Side-chain swaps in a minibinder against a PadR family regulator

Target, a PadR family transcriptional regulator from Acidimicrobiia: MSVERSSQLLKGVLDMCLLAIIAEEPSYGYEMVRKLHERGLSLASEGSIYPLLSRLQRQDLIEGYLIASTEGPRRKYYRILPDGEERLAAWQTEWQELSNGVERVLDGGARVDG

Starting binder, 67 residues: SEELAREIAETKHMLAKLRKKRAAVRSEIRQLGPGERKRRRALEAVLQEVNFQISIWEDELEELEAQ

Predicted structure:
Amino acid sequence: MSVERSSQLLKGVLDMCLLAIIAEEPSYGYEMVRKLHERGLSLASEGSIYPLLSRLQRQDLIEGYLIASTEGPRRKYYRILPDGEERLAAWQTEWQELSNGVERVLDGGARVDG
Amino acid sequence: SEELAREIAETKHMLAKLRKKRAAVRSEIRQLGPGERKRRRALEAVLQEVNFQISIWEDELEELEAQ
Repeated sequence: MSVERSSQLLKGVLDMCLLAIIAEEPSYGYEMVRKLHERGLSLASEGSIYPLLSRLQRQDLIEGYLIASTEGPRRKYYRILPDGEERLAAWQTEWQELSNGVERVLDGGARVDG
Repeated sequence: SEELAREIAETKHMLAKLRKKRAAVRSEIRQLGPGERKRRRALEAVLQEVNFQISIWEDELEELEAQ
């Protein structure tokens, strides 16, 4: 399997995945990476998600805020905004339509009988 | 704007750091002996992650420069 293909696929959907994680509950960078890894998206790291979080925030889809911590430095959390919920719903629909179409093409090829 | 220019400069700076790290990791991989399979796998995973970071930051730079 081509590593370059799988990384390009992840790059195309990582912003959607981050938005979905934040929509489940407010979250911060390390926690988001852990959740991505638990779901099999192990190429993601804090270094790769930061520019995406920055972009989502600039687009007013999420907002950041600081929470005090008794065990260390304050952490920057993100919560989803109404425009973010709307964007996520649209992205989920687009993803579902694309993946269904790809699966039909792959099934059609696999079902061809000589 | 000065904010946009600062973000572009920061993104370029990050890319330079990541590309330097990539070159160092590639060099280390080239220097491994054939019996160092565990170390090779670890370094290849680092290289994949660094390449992914570079790709993400390159897209960010393109977006910022199109503003």

The target site is mostly helical. It combines nonpolar residues (Leu10, Leu14, Leu43, Pro51, Leu52), small ones (Ser7, Ser45, Gly47, Ser48) and positive charges (Lys11, Arg55, Arg58). The binder meets it with helix 2, from Gln48 to Glu63. Structures and effects alike come from computation, not experiment. Each variant is built on the reference, the best design so far, and compared with it. All swaps are in the binder, on helix 2 unless noted.

Variant 1. The variant with Glu49 to Asp, Ile56 to Asp and Trp57 to Tyr probably binds far less strongly. The binder shifts to another pose: Asp49 leaves target Ser45 for Arg75, while Asp56 and Tyr57 hydrogen-bond to target Tyr50 and Arg74, respectively. A charge may be poorly tolerated where Ile56 lay against target Pro51 and Leu52, though no swap is isolated. The starting design remains the reference.

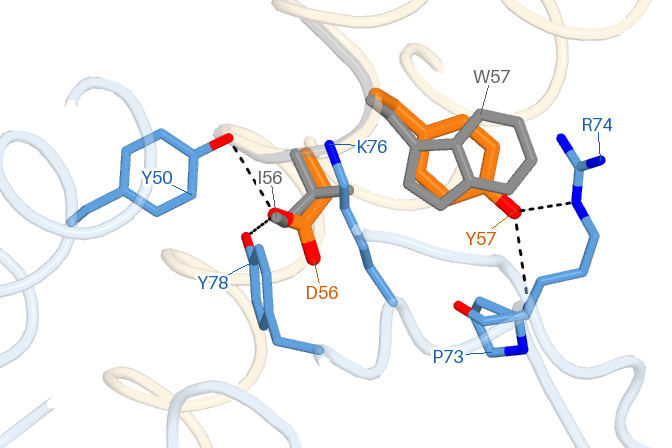
Ile56 to Asp and Trp57 to Tyr, with the old binder laid onto the new pose, old side chains gray, new ones orange, and target residues including Tyr50, Arg74 and Lys76 blue. Dashes in these pictures mark polar contacts in a single prediction; the text counts only contacts that most of the models share.

Variant 2. Here is the call for Ile56 to Leu, Glu60 to Asp and Leu64 to Arg: predicted binding is sharply down. Leu56 loses target Pro51, and the shorter Asp60 keeps the salt bridge to target Arg58 but not Arg55. Arg64 hydrogen-bonds to target Ser54 but brings a like charge near Arg58. Any of the three could contribute.

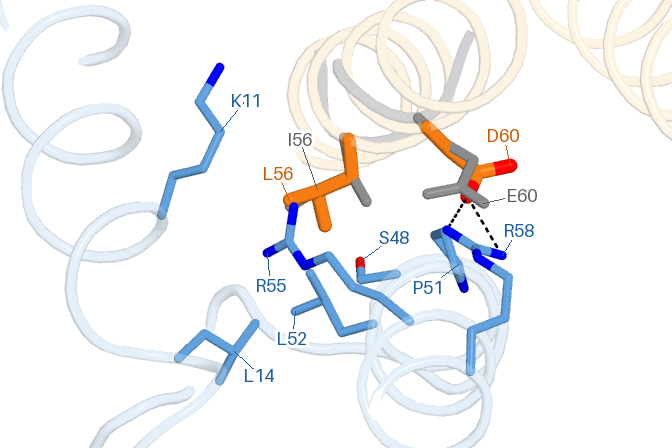
Ile56 to Leu and Glu60 to Asp, with target Lys11, Pro51, Arg55 and Arg58.

Variant 3. Scoring Phe52 to Ile, Ser55 to Tyr and Glu63 to Met gives a predicted verdict of strongly detrimental. No reliable pose emerges, so the new contacts are unknown. In the reference, Phe52 spans target Leu10, Leu14 and Leu43, a patch that the smaller isoleucine may fail to cover.

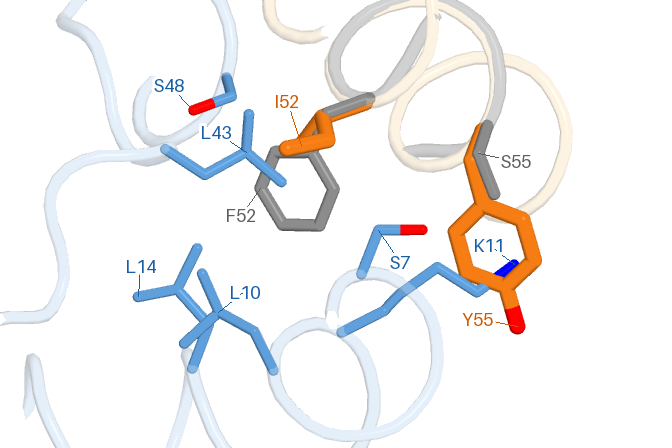
Phe52 to Ile and Ser55 to Tyr, overlaid on the earlier pose, with target Leu10, Lys11, Leu14 and Leu43.

Variant 4. The variant with Phe52 to Gln, Trp57 to Met and Glu63 to Ser probably binds much less strongly. It cannot be placed with confidence. The swaps remove the ring against the target leucines, the indole that hydrogen-bonds to the target Gly47 backbone, and a charge paired with target Arg55. Their costs cannot be separated.

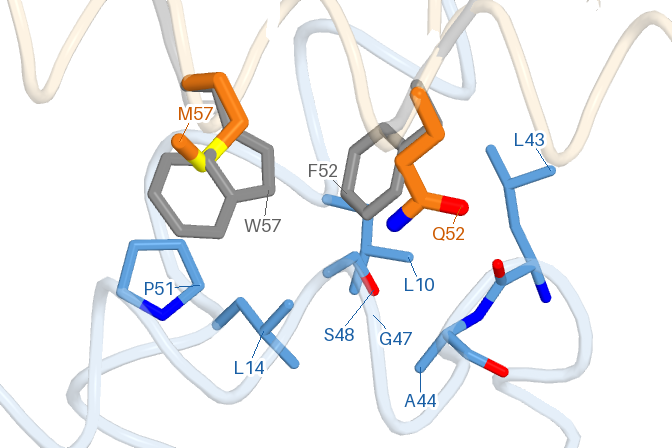
Phe52 to Gln and Trp57 to Met, overlaid on the earlier pose, with target Leu10, Leu14, Gly47 and Pro51.

Variant 5. The call for Glu60 to Phe: predicted binding is about flat. Salt bridges to target Arg55 and Arg58 disappear, while the ring rests against target Pro51 and Ser54. The packing may offset the loss, especially with binder Glu63 still available to pair with Arg55. The swap is not kept.

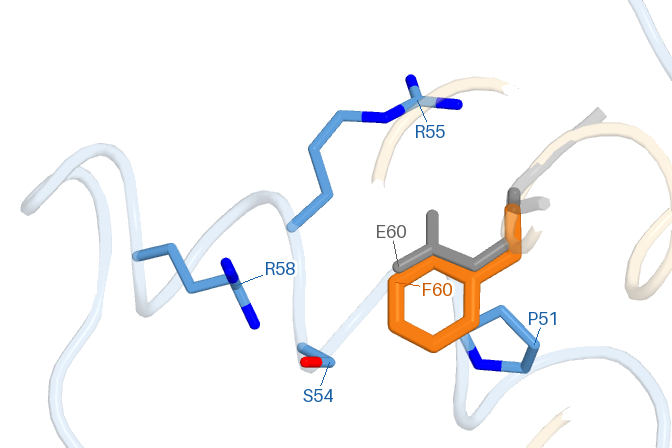
Glu60 to Phe, with target Pro51, Ser54, Arg55 and Arg58.

Variant 6. For Glu7 to Leu on helix 1, Ile56 to Leu and Glu63 to Gly, the computed verdict is strongly detrimental. Binder position 7 only grazes target Arg58 either way. Leu56 again misses target Pro51, and Gly63 gives up both packing and a salt bridge with target Arg55. Glycine may also loosen the helix.

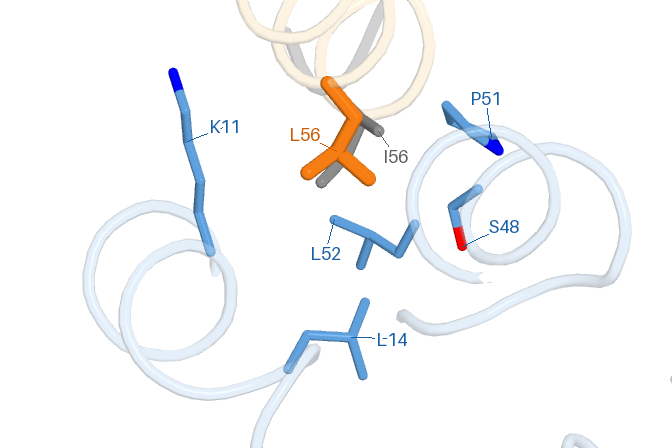
Ile56 to Leu, with target Lys11, Ser48, Pro51 and Leu52.

Variant 7. The Ser55 to Arg variant probably binds far less strongly. The serine hydrogen-bonds to target Lys11, so this swap puts a long, positive side chain beside another. Repulsion is a plausible cause, though there is no dependable pose to confirm it.

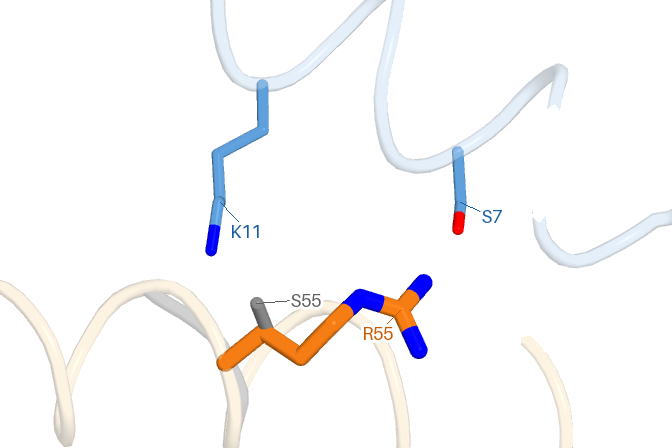
Ser55 to Arg, overlaid on the earlier pose, with target Ser7 and Lys11.

Variant 8. Here is the call for Gln53 to Met, Asp59 to Asn and Glu63 to Met: predicted binding is up. Met53 keeps the contact with target Gly47 and Ser48, and Met63 stays against target Arg55 without the salt bridge. Asn59 lets go of target Lys11. Binder Glu60 gains packing on target Leu52 and Arg55 but loses its bridge to Arg58, which binder Leu64 now contacts. Binder Glu49 loses its hydrogen bond to target Ser45, and Ile56 its contact with target Pro51. Nonpolar packing may outweigh these losses, but the contacts do not clearly explain the gain. All three swaps enter the new reference.

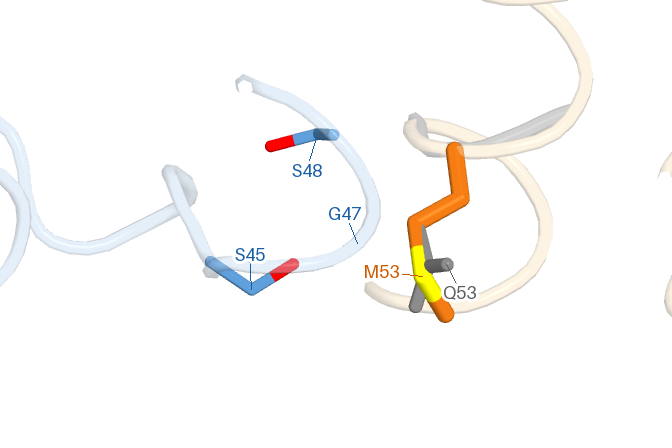
Gln53 to Met, with target Ser45, Gly47 and Ser48.

Variant 9. Scoring Ser55 to Leu gives a predicted verdict of beneficial. A hydrogen bond to target Lys11 gives way to packing against Ser7, Gln8 and Lys11, while binder Leu64 slips off target Arg58. Lysine has a long hydrocarbon stem, and leucine likely covers it without the repulsion an arginine would bring. This variant becomes the reference.

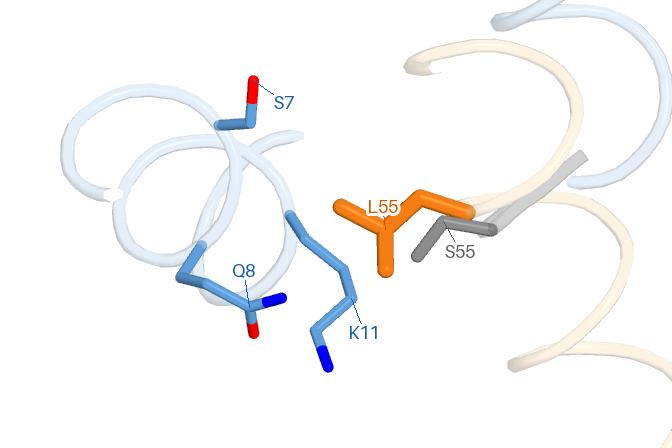
Ser55 to Leu, with target Ser7, Gln8 and Lys11.

Variant 10. The Glu60 to Ile variant probably binds much less strongly. Its placement is uncertain. In the reference, Glu60 lies against target Pro51, Leu52 and Arg55 and supplies the binder's only remaining salt bridge to Arg55. That may explain why this swap is costly when phenylalanine was tolerated earlier, although isoleucine's branched shape could also matter.

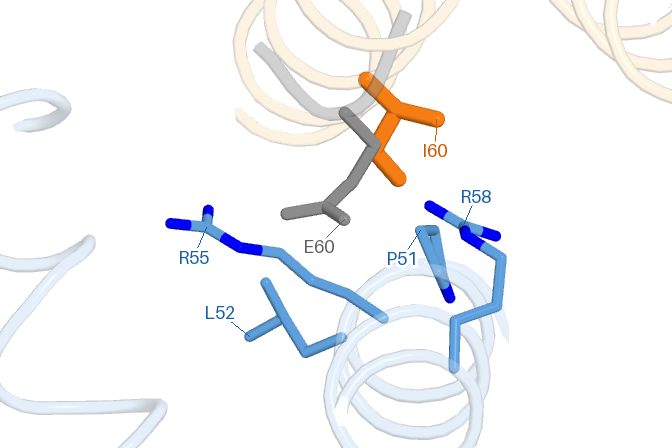
Glu60 to Ile, with target Pro51, Leu52, Arg55 and Arg58.

Variant 11. The call for Leu55 to Asp, Trp57 to Tyr and Glu60 to Tyr: predicted binding is steeply down. No convincing complex is found. The swaps plausibly disturb three anchors together: packing near target Lys11, the hydrogen bond to target Gly47 and the salt bridge to target Arg55.

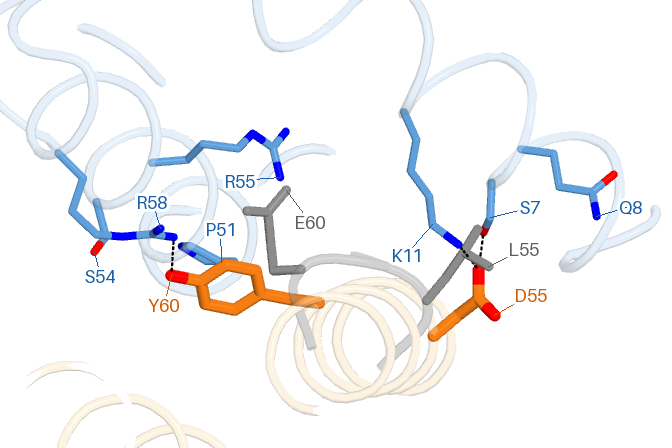
Glu60 to Tyr and Leu55 to Asp, with target Ser7, Lys11, Pro51 and Arg55.

Variant 12. For Asn59 to Ala, the computed verdict is inconsequential. In the current reference Asn59 does rest against target Lys11, whereas alanine hardly reaches it. This contact seems to contribute little, and the reference keeps Asn59.

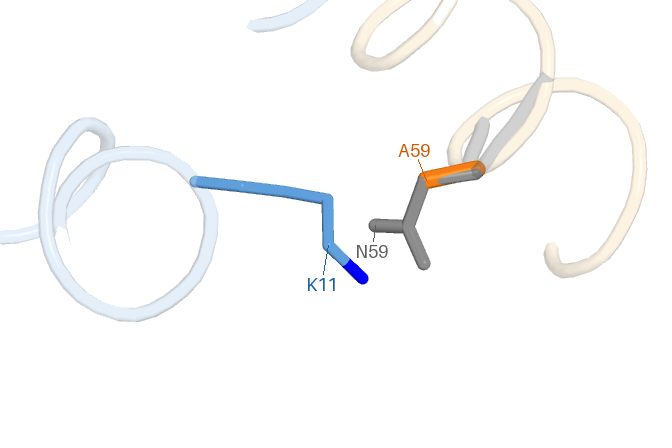
Asn59 to Ala, with target Lys11.

Variant 13. The variant with Leu55 to Met, Ile56 to Met and Glu60 to Arg probably binds far less strongly. No trustworthy pose results. Flexible methionines may fit around target Lys11 less snugly than the branched originals, but the charge reversal facing target Arg55 could be enough by itself.

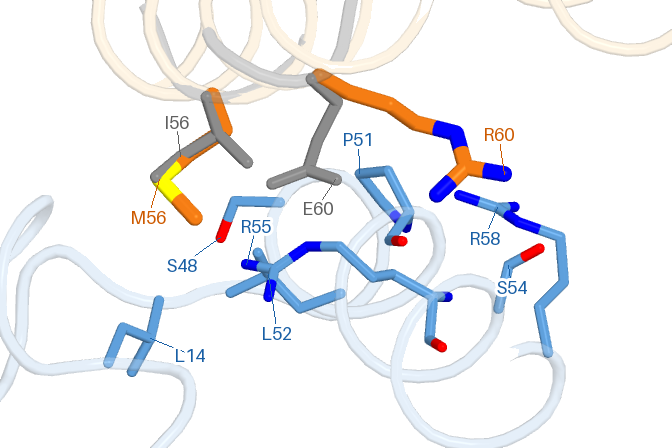
Ile56 to Met and Glu60 to Arg, overlaid on the earlier pose, with target Ser48, Leu52, Arg55 and Arg58.

Variant 14. Here is the call for Glu60 to Arg alone: predicted binding is sharply down. Again the binder has no reliable placement. The swap removes a salt bridge and likely adds repulsion from target Arg55 and Arg58. Since it suffices for a large predicted loss, the methionines of variant 13 cannot be judged.

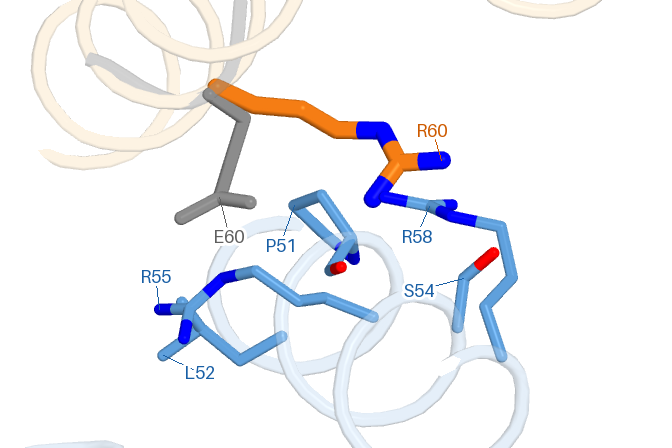
Glu60 to Arg, overlaid on the earlier pose, with target Pro51, Arg55 and Arg58.

Variant 15. Scoring Arg37 to Glu, Glu49 to Ile and Ile56 to Arg gives a predicted verdict of strongly detrimental. The pose is unresolved. In the reference, Arg37 has no lasting target contact and Glu49 touches target Ser45. Arg56 is a natural suspect, bringing bulk and positive charge between target Lys11 and Leu52, but it is not tested alone.

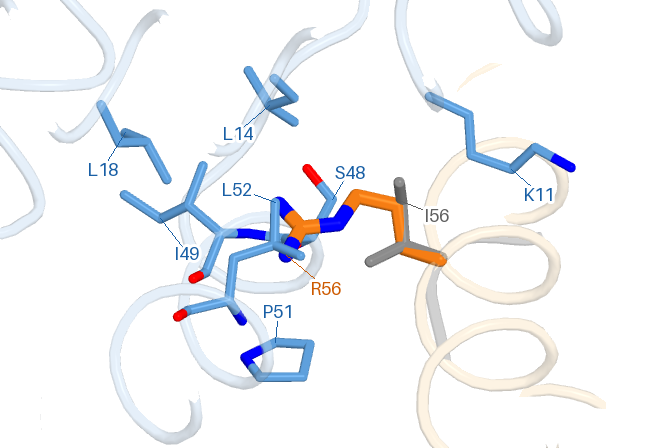
Ile56 to Arg, overlaid on the earlier pose, with target Lys11, Leu14, Ser48 and Leu52.

Variant 16. The variant with Gln48 to Tyr, Trp57 to Met and Glu60 to Phe probably binds much less strongly. Without a credible pose, the fate of Gln48's contact with target Val3 is unknown. Methionine cannot supply Trp57's hydrogen bond to target Gly47, and Phe60 may cost more now that binder Glu63 is gone.

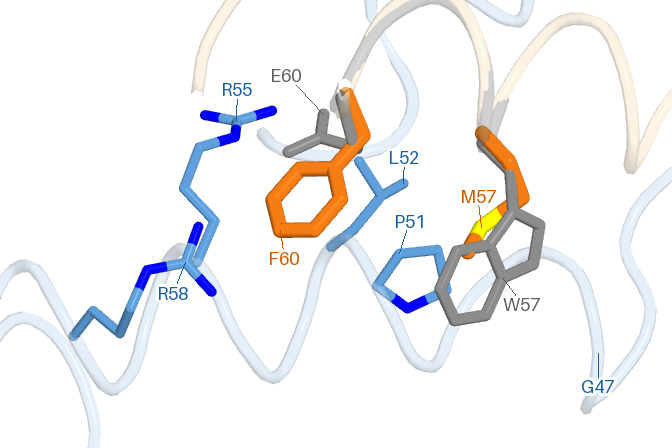
Glu60 to Phe and Trp57 to Met, overlaid on the earlier pose, with target Gly47, Pro51 and Arg55.

The best design is variant 9, carrying Gln53 to Met, Ser55 to Leu, Asp59 to Asn and Glu63 to Met. Its interface is modelled with confidence, and it is predicted to bind far better than the start.

Final sequence: SEELAREIAETKHMLAKLRKKRAAVRSEIRQLGPGERKRRRALEAVLQEVNFMILIWENELEMLEAQ

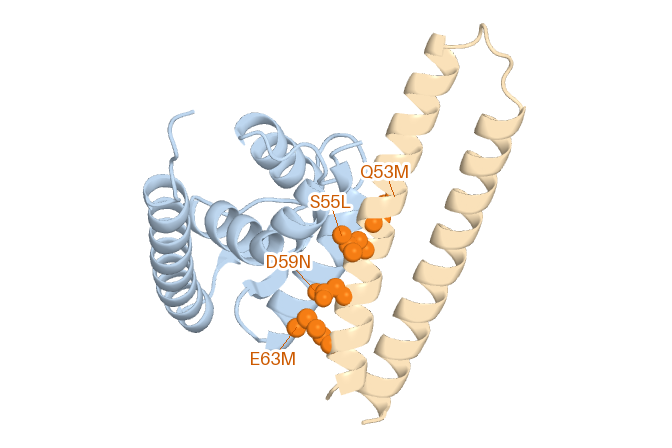
The whole final complex, with the target pale blue, the binder pale orange and side chains that differ from the start as orange spheres.

The predictions favor a largely nonpolar helix face with a well-placed acid. Binder Phe52 covers target Leu10, Leu14 and Leu43, Ile56 fits against target Lys11, Ser48 and Leu52, and Trp57 lies on target Pro51 while hydrogen-bonding to the Gly47 backbone. Every variant that alters these three fares far worse, though always with other swaps present.

Single swaps give firmer support for leucine at binder position 55 and, in the final background, glutamate at 60 facing target Arg55. Met53, Asn59 and Met63 are favored as a set, with alanine about as good at 59. The predictions argue against arginine at binder positions 55 or 60, against leaving target Arg55 without an acidic partner and, more tentatively, against charge at binder position 56 or loss of the rings at 52 and 57.